The binder, an antibody Fv, covered a patch of short helices and connecting loops on a DUF4248 domain-containing protein from Chitinophaga, a surface mixing aromatic and aliphatic side chains with polar groups. All structures and outcomes here were computed rather than measured, and real binding may differ.

Target sequence: MKEKEAFRIKAMNTKELANSYGVSRRVFNTWLQPFIADIGPRRGHYFTTLQVKMILDKLGPYNLGAE

Starting design: VH: QVQLQQSGAELSKPGASVKMSCKASGYTFTYYFMHWIKQRPGQGLEWIGYILAKNGKIEYNQNFKDKATLTADKSSSTAYMELSSLTSEDSAVYYCARQELPYLYWGQGTTLTVSS VL: DIQLTQSPSSLAVSAGDNVTMSCKSSQSVFSELSDKNQLAWYQQKPGQSPKLLIYWASTRESGVPDRFTGSGSGTDFTLTISRVQVEDLAIYYCHQMYSPPTFGGGTKLEIK

A model of the two together, with the target as the first chain:
Amino acid sequence: MKEKEAFRIKAMNTKELANSYGVSRRVFNTWLQPFIADIGPRRGHYFTTLQVKMILDKLGPYNLGAE
Amino acid sequence: QVQLQQSGAELSKPGASVKMSCKASGYTFTYYFMHWIKQRPGQGLEWIGYILAKNGKIEYNQNFKDKATLTADKSSSTAYMELSSLTSEDSAVYYCARQELPYLYWGQGTTLTVSS
Amino acid sequence: DIQLTQSPSSLAVSAGDNVTMSCKSSQSVFSELSDKNQLAWYQQKPGQSPKLLIYWASTRESGVPDRFTGSGSGTDFTLTISRVQVEDLAIYYCHQMYSPPTFGGGTKLEIK
């Protein structure tokens, strides 16, 4: 029986997130704008693991990989 | 050129449901939030919710959670809103609007009249 | 939620006058993501859908006359219309894009 794989969260910058969603950074920033007050500022150029989890909660998962 | 073509005027009775449409063209439908906004005659603008067609993510204004149901059809680039349990308070113009940073591009509106 | 309060609710002026209207938000609408204030102004003429005038508080949309000026930051915003024309008869709404998005109550401009 195949075990259910847990969805992994890592720190990511804007380019990595946009690429994961299959969109440009411009489109991704448009998606993110309504929620940025809840998500908070990046740490440097990266969203922390917690912030990425919040982004996935607001926007839905980007890529689950192979089955 | 971006266009949002909304379905025609609706005349409904209290207690019924209605489903209206918003057909998008001139852009990648799945890449942008589609908002819905209510405007009663002589009144202001009230946000209902939005849908992101790429993955089906939806958010509702809490006041509309039991009133409105948002869906989207990626193949026809069409967003839909269904309003249930209609009352006279639901008589309004309903707009779809495509999100752009940081503003909205609006459709022409669909007028709903709920008459007893 | 961010509340937008517009004032006045209505005003009537003569063509050629200058008018100023206010939009105040209950919280800052400044975004570190864009480095901009996330506030827009819309014009709604009778029988029409809202049309964008100003975004990022002070940037005019293409085709909008330069007599329309947006200003302000943080929580206090102003739309100024210089040398008002008869065609400027409309309701003007401010709008912010943080979730949940909200609109001001509108300012109705009438031309005597």

Residues are numbered sequentially along each chain. Initially, the heavy chain gathered around target W31 and F35, while the light chain lay along target L32 to A37. This design was the first lead, and each mutant was made from, and compared with, the current lead.

## Heavy Y32K/Y50L

Heavy Y32 grazed target R26, V27 and W31, and heavy Y50 rested against target F35. With Y32K/Y50L, predicted affinity decreased sharply, and no reliable pose emerged. Lost aromatic packing or a positive charge near target R26 could have been responsible.

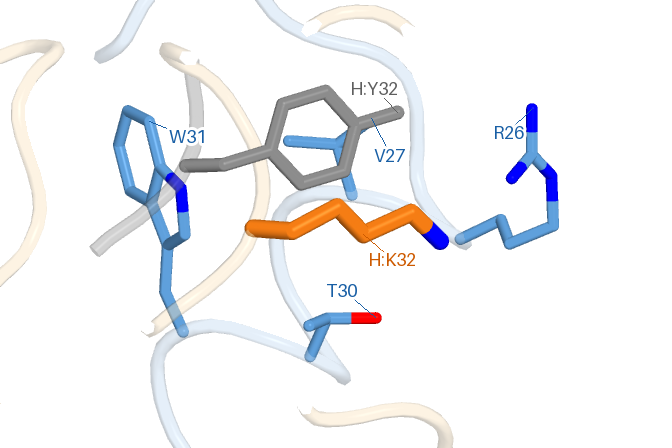
Heavy Y32K beside target R26, V27, T30 and W31, with the old side chain gray, the new one orange and target residues blue. Each close-up shows one of several predicted models, with close polar atoms joined by dashes; the text goes by what most predictions agree on, which may be fewer bonds.

## Heavy F33L/Q99L

Heavy F33 lay against target W31, and heavy Q99 hydrogen-bonded to the target T30 backbone. The F33L/Q99L mutant was predicted to bind far more weakly and could not be placed with confidence. Leucine offers neither an aromatic face nor a hydrogen-bonding side chain, so either replacement might have hurt.

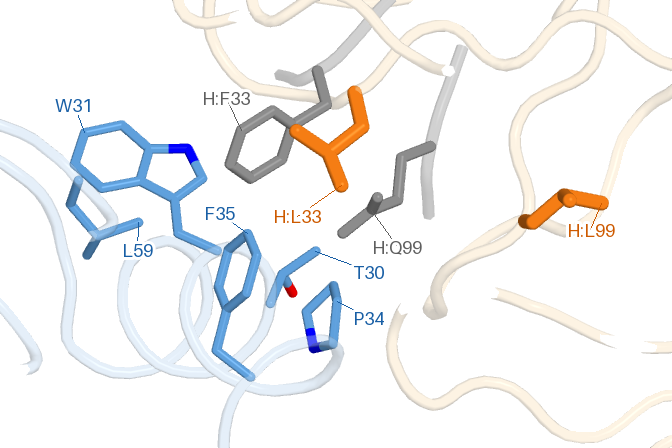
Heavy F33L/Q99L near target T30, W31, P34 and F35.

## Heavy Y50F/E100K

Heavy Y50 contacted target F35, whereas heavy E100 had no steady partner. Computed binding went down steeply for Y50F/E100K, leaving the pose uncertain. The charge reversal seemed more drastic than removing a hydroxyl, but the two were not separated.

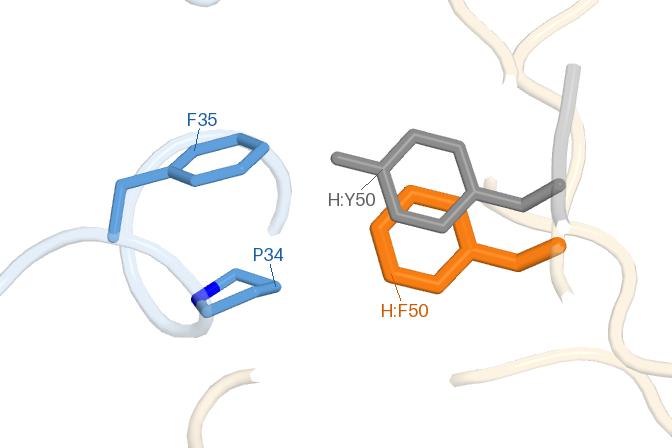
Heavy Y50F with target P34 and F35.

## Heavy Y31H/light S31A

Heavy Y31 touched target V23 and V27 and made a backbone hydrogen bond to target W31; light S31 hydrogen-bonded to target Q33. Together, heavy Y31H/light S31A were expected to hurt binding. No dependable pose remained. Alanine cannot make serine's side-chain hydrogen bond, though the smaller heavy-chain ring might also have mattered.

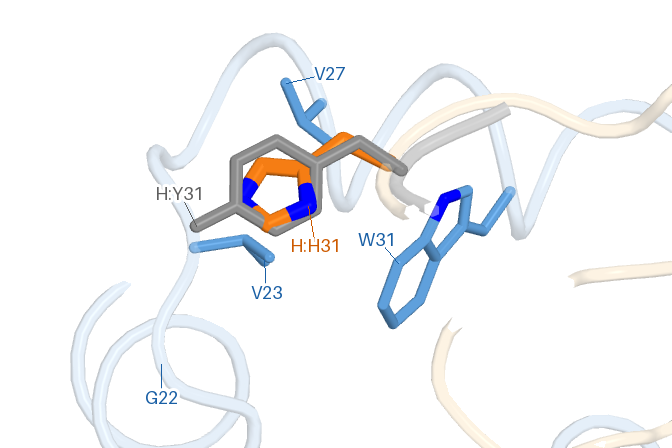
Heavy Y31H near target V23, V27 and W31.

## Heavy L101A

Heavy L101 leaned on target Q33. Shortening it with L101A left predicted affinity about the same, and the lead was kept. Alanine only brushed target T30 and Q33, suggesting that leucine's contact had contributed little.

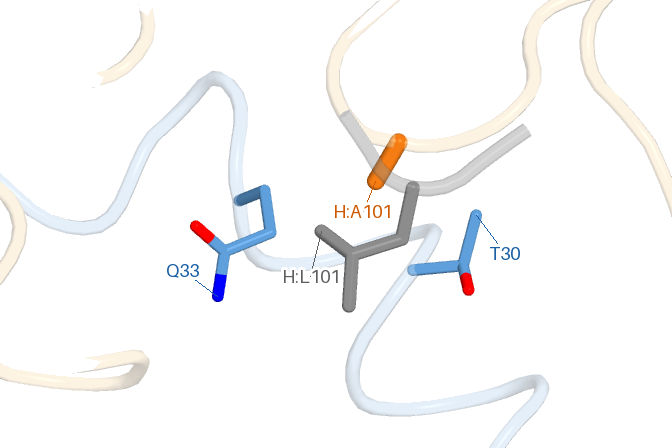
Heavy L101A beside target T30 and Q33.

## Light S99L

Light S99 sat against target P34 and F35, with a backbone-to-backbone hydrogen bond to P34. S99L was predicted to bind much worse, without a convincing pose. A branched, nonpolar side chain may have fitted poorly against this loop.

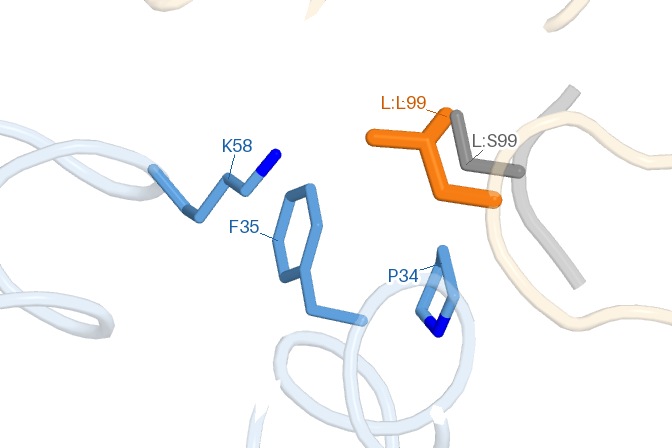
Light S99L near target P34, F35 and K58.

## Light S99R

The same serine, on target P34 and F35, next underwent S99R. Predicted affinity increased, and this mutant became the current lead. Arginine packed against target A37 and formed a salt bridge with target D38, so flexible reach and positive charge probably supplied what leucine could not.

The pose also shifted. Heavy F33 and Y50 gained target P34, and heavy Q99 took over from heavy L101 on target Q33. Heavy Y50 left target F35, and heavy K57 lost its hydrogen bond to the target D57 backbone.

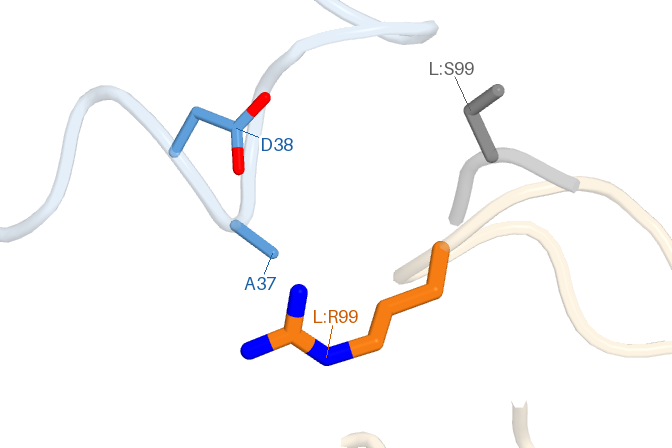
Light S99R with target A37 and D38.

## Heavy P102I/light R99W

Heavy P102 barely reached target Q33, while light R99 engaged target A37 and D38. The combination heavy P102I/light R99W sent computed binding far down, with no trustworthy pose. Tryptophan could not keep the salt bridge, and removing proline may also have loosened heavy CDR3.

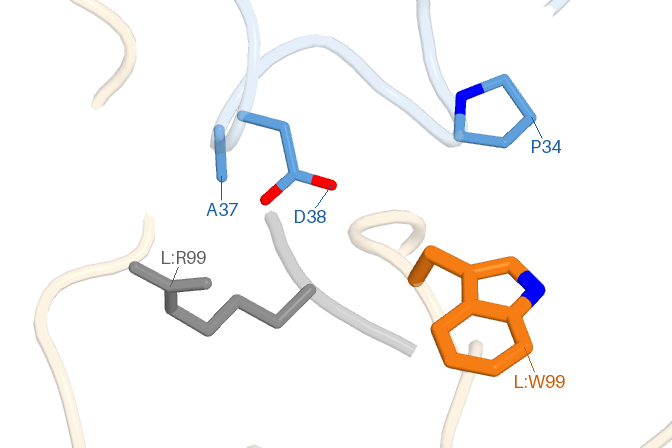
Light R99W near target P34, A37 and D38.

## Heavy E100T/light S31R

In the current lead, heavy E100 formed a salt bridge with target R26, and light S31 touched target I36. Heavy E100T/light S31R was predicted to bind much more weakly. The pose was unresolved; a lost charge pair and crowding at target I36 were both plausible causes.

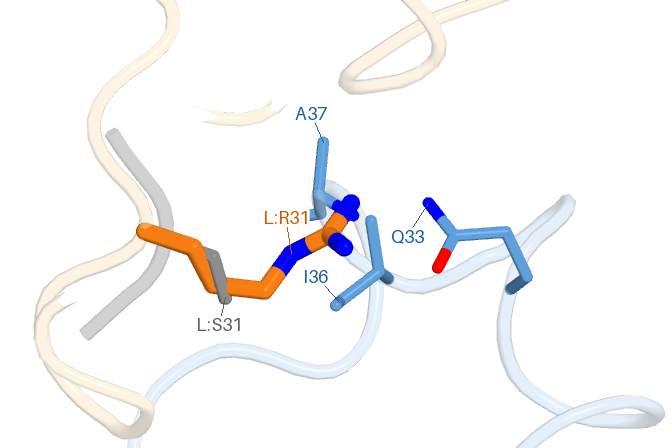
Light S31R near target Q33, I36 and A37.

## Light L33W

Light L33 nestled among target I36, I39, R42 and F47. Predicted affinity fell heavily with L33W, and no clear pose was found. The rigid indole was probably too large for a niche that accommodated leucine.

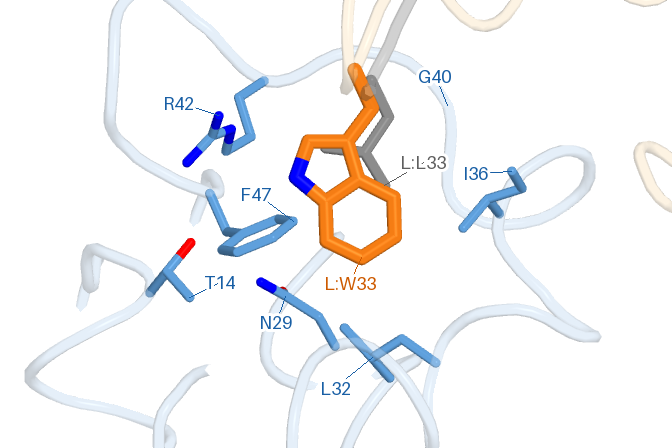
Light L33W among target L32, I36, R42 and F47.

## Light S31F

Light S31, in contact with target I36, received the single replacement S31F. This was expected to hurt binding badly, and the binder had no well-defined placement. Although phenylalanine suits isoleucine chemically, there was probably too little room.

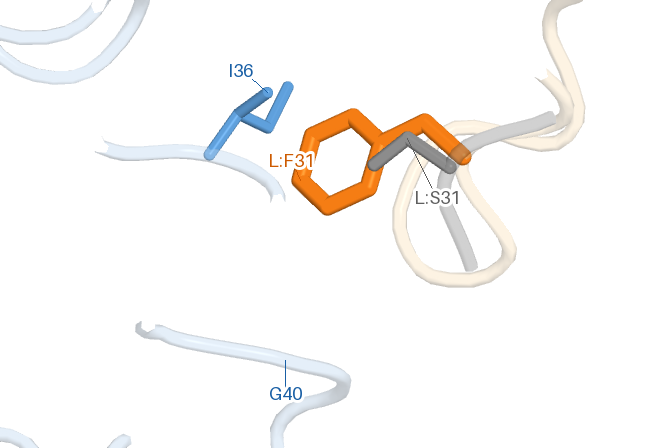
Light S31F beside target I36 and G40.

## Heavy Y31H

Heavy Y31 still touched target V23 and V27, with its backbone bonded to target W31. On its own, Y31H was predicted to bind more tightly, and it joined light S99R in the lead. Histidine kept the hydrogen bond and the V27 contact but dropped V23, which did not explain the gain. The result cast suspicion on light S31A in the earlier pair, although that mutant came from a different lead.

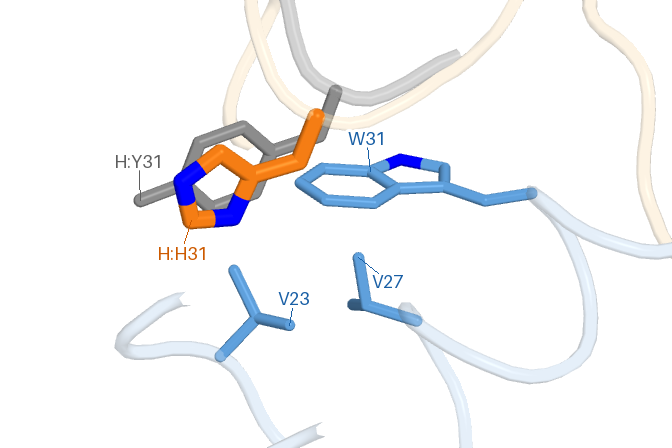
Heavy Y31H with target V23, V27 and W31.

## Heavy P102E

Heavy P102 made only glancing contact with target Q33. Computed binding hardly changed with P102E, which was not carried forward. Glutamate packed against Q33, heavy F33 and Q99 gained packing with target T30, and heavy L101 reached target R26. However, heavy N55 and Q99 lost their hydrogen bonds to the target backbone, and Q99 left Q33, so gains and losses may have cancelled.

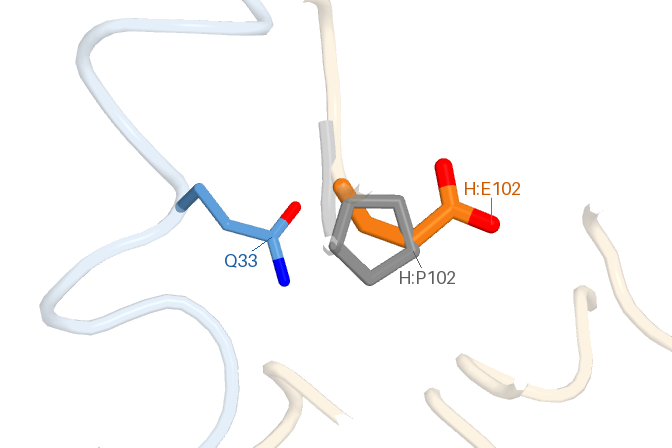
Heavy P102E beside target Q33.

## Heavy L52F/L104A

Heavy L52 lay on target W31, and heavy L104 had no consistent target contact. L52F/L104A was predicted to bind better, and both replacements entered the lead. Phenylalanine stayed on W31, alanine remained uninvolved, and heavy F33 gained target F35. A broader aromatic face against tryptophan was a likely benefit, but an indirect effect of L104A could not be excluded.

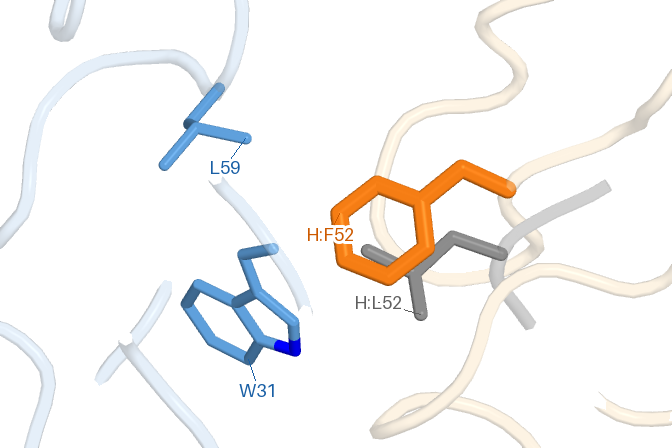
Heavy L52F near target W31 and L59.

## Light S31T

Light S31 still rested on target I36, and S31T added just a methyl group. Predicted affinity decreased. Threonine kept that contact and light Q38 gained it, but light Y98 lost I36 and light E32 lost target P41. As with phenylalanine, extra bulk seemed unwelcome, here perhaps displacing neighbours.

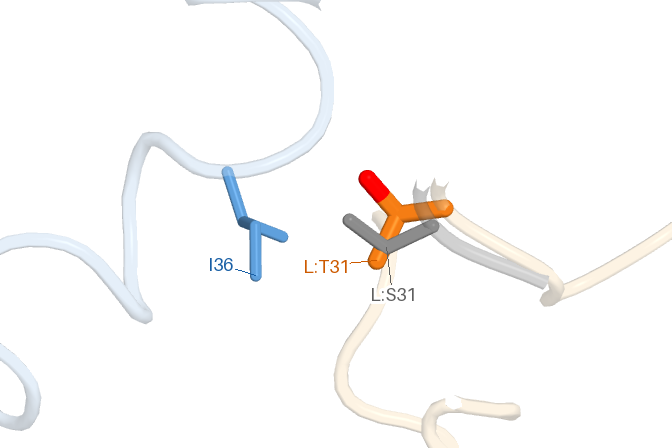
Light S31T against target I36.

## Heavy K54R

Heavy K54 contacted target Y21 and W31. K54R was predicted to bind about as well, so lysine stayed. Arginine retained W31 but not Y21, suggesting that either long, basic side chain could serve.

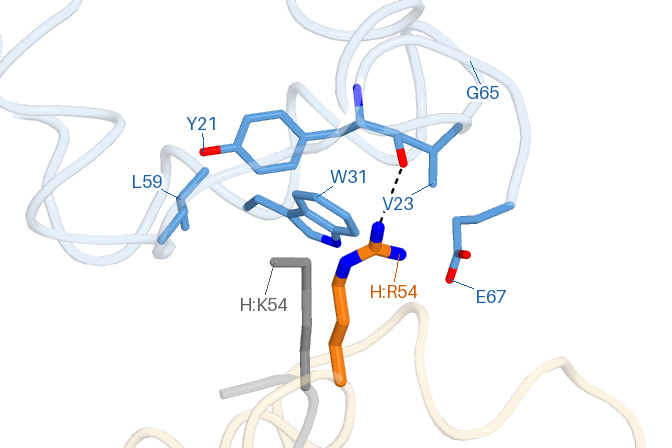
Heavy K54R near target Y21, V23, W31 and L59.

## Heavy K54R/light S34N

Heavy K54 touched target Y21 and W31, while light S34 skimmed target I36. Pairing heavy K54R/light S34N made no appreciable difference to computed binding, and neither was adopted. Arginine again held only W31, asparagine stayed marginal, and heavy K57 lost target K58. These peripheral contacts apparently mattered little.

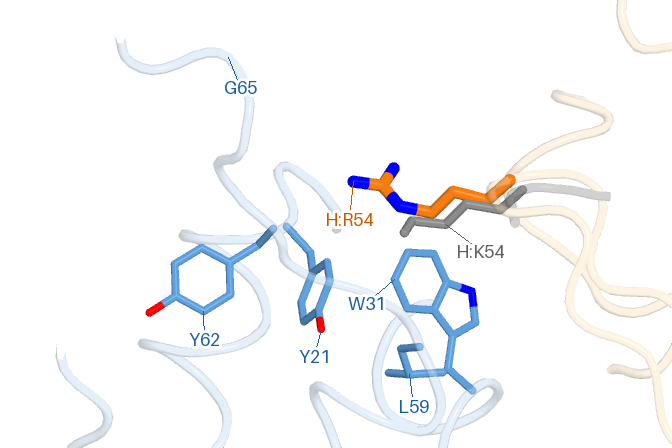
Heavy K54R with target Y21, W31, L59 and Y62.

## Heavy N55S

Heavy N55 hydrogen-bonded to the target L59 backbone. With N55S, predicted affinity held roughly steady, and the lead stood. The shorter serine scarcely reached L59, implying that this bond was dispensable.

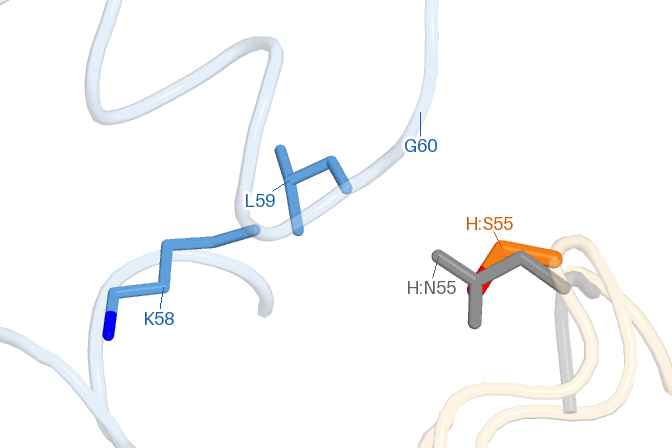
Heavy N55S near target K58, L59 and G60.

## What the predictions favor

The best design carried heavy Y31H/L52F/L104A and light S99R. It had a confidently modelled interface and was predicted to bind far better than the start.

Final design: VH: QVQLQQSGAELSKPGASVKMSCKASGYTFTHYFMHWIKQRPGQGLEWIGYIFAKNGKIEYNQNFKDKATLTADKSSSTAYMELSSLTSEDSAVYYCARQELPYAYWGQGTTLTVSS VL: DIQLTQSPSSLAVSAGDNVTMSCKSSQSVFSELSDKNQLAWYQQKPGQSPKLLIYWASTRESGVPDRFTGSGSGTDFTLTISRVQVEDLAIYYCHQMYRPPTFGGGTKLEIK

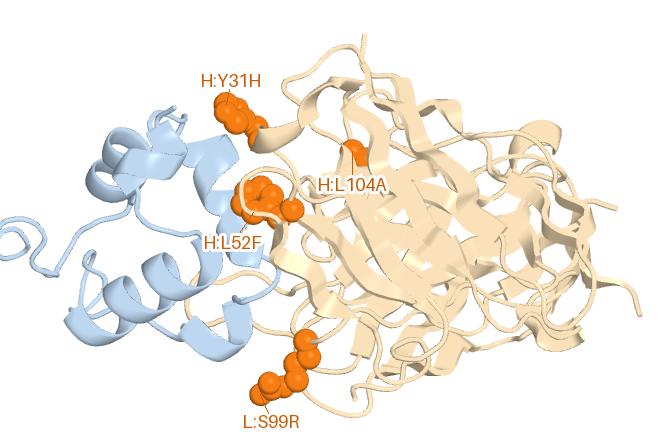
The final complex, with the target pale blue, the binder pale orange and side chains differing from the start as orange spheres.

The predictions favor aromatic side chains at heavy 33, 50 and 52 around target W31, P34 and F35, with histidine at heavy 31 keeping a backbone hydrogen bond to W31. They support retaining heavy Q99 for the target T30 backbone and heavy E100 for target R26, although these were only replaced in pairs.

On the light chain, they favor a small serine at 31 and leucine at 33 around target I36, with arginine at 99 over target A37. That arginine's salt bridge to target D38 was absent from the final model, so charge may be only part of its value. Heavy 54, 55, 101 and 102 and light 34 tolerated the replacements tried, apart from the unresolved P102I. The predictions argue against extra bulk at light 31 or 33, large nonpolar side chains at light 99 and, more tentatively, positive charges near target R26.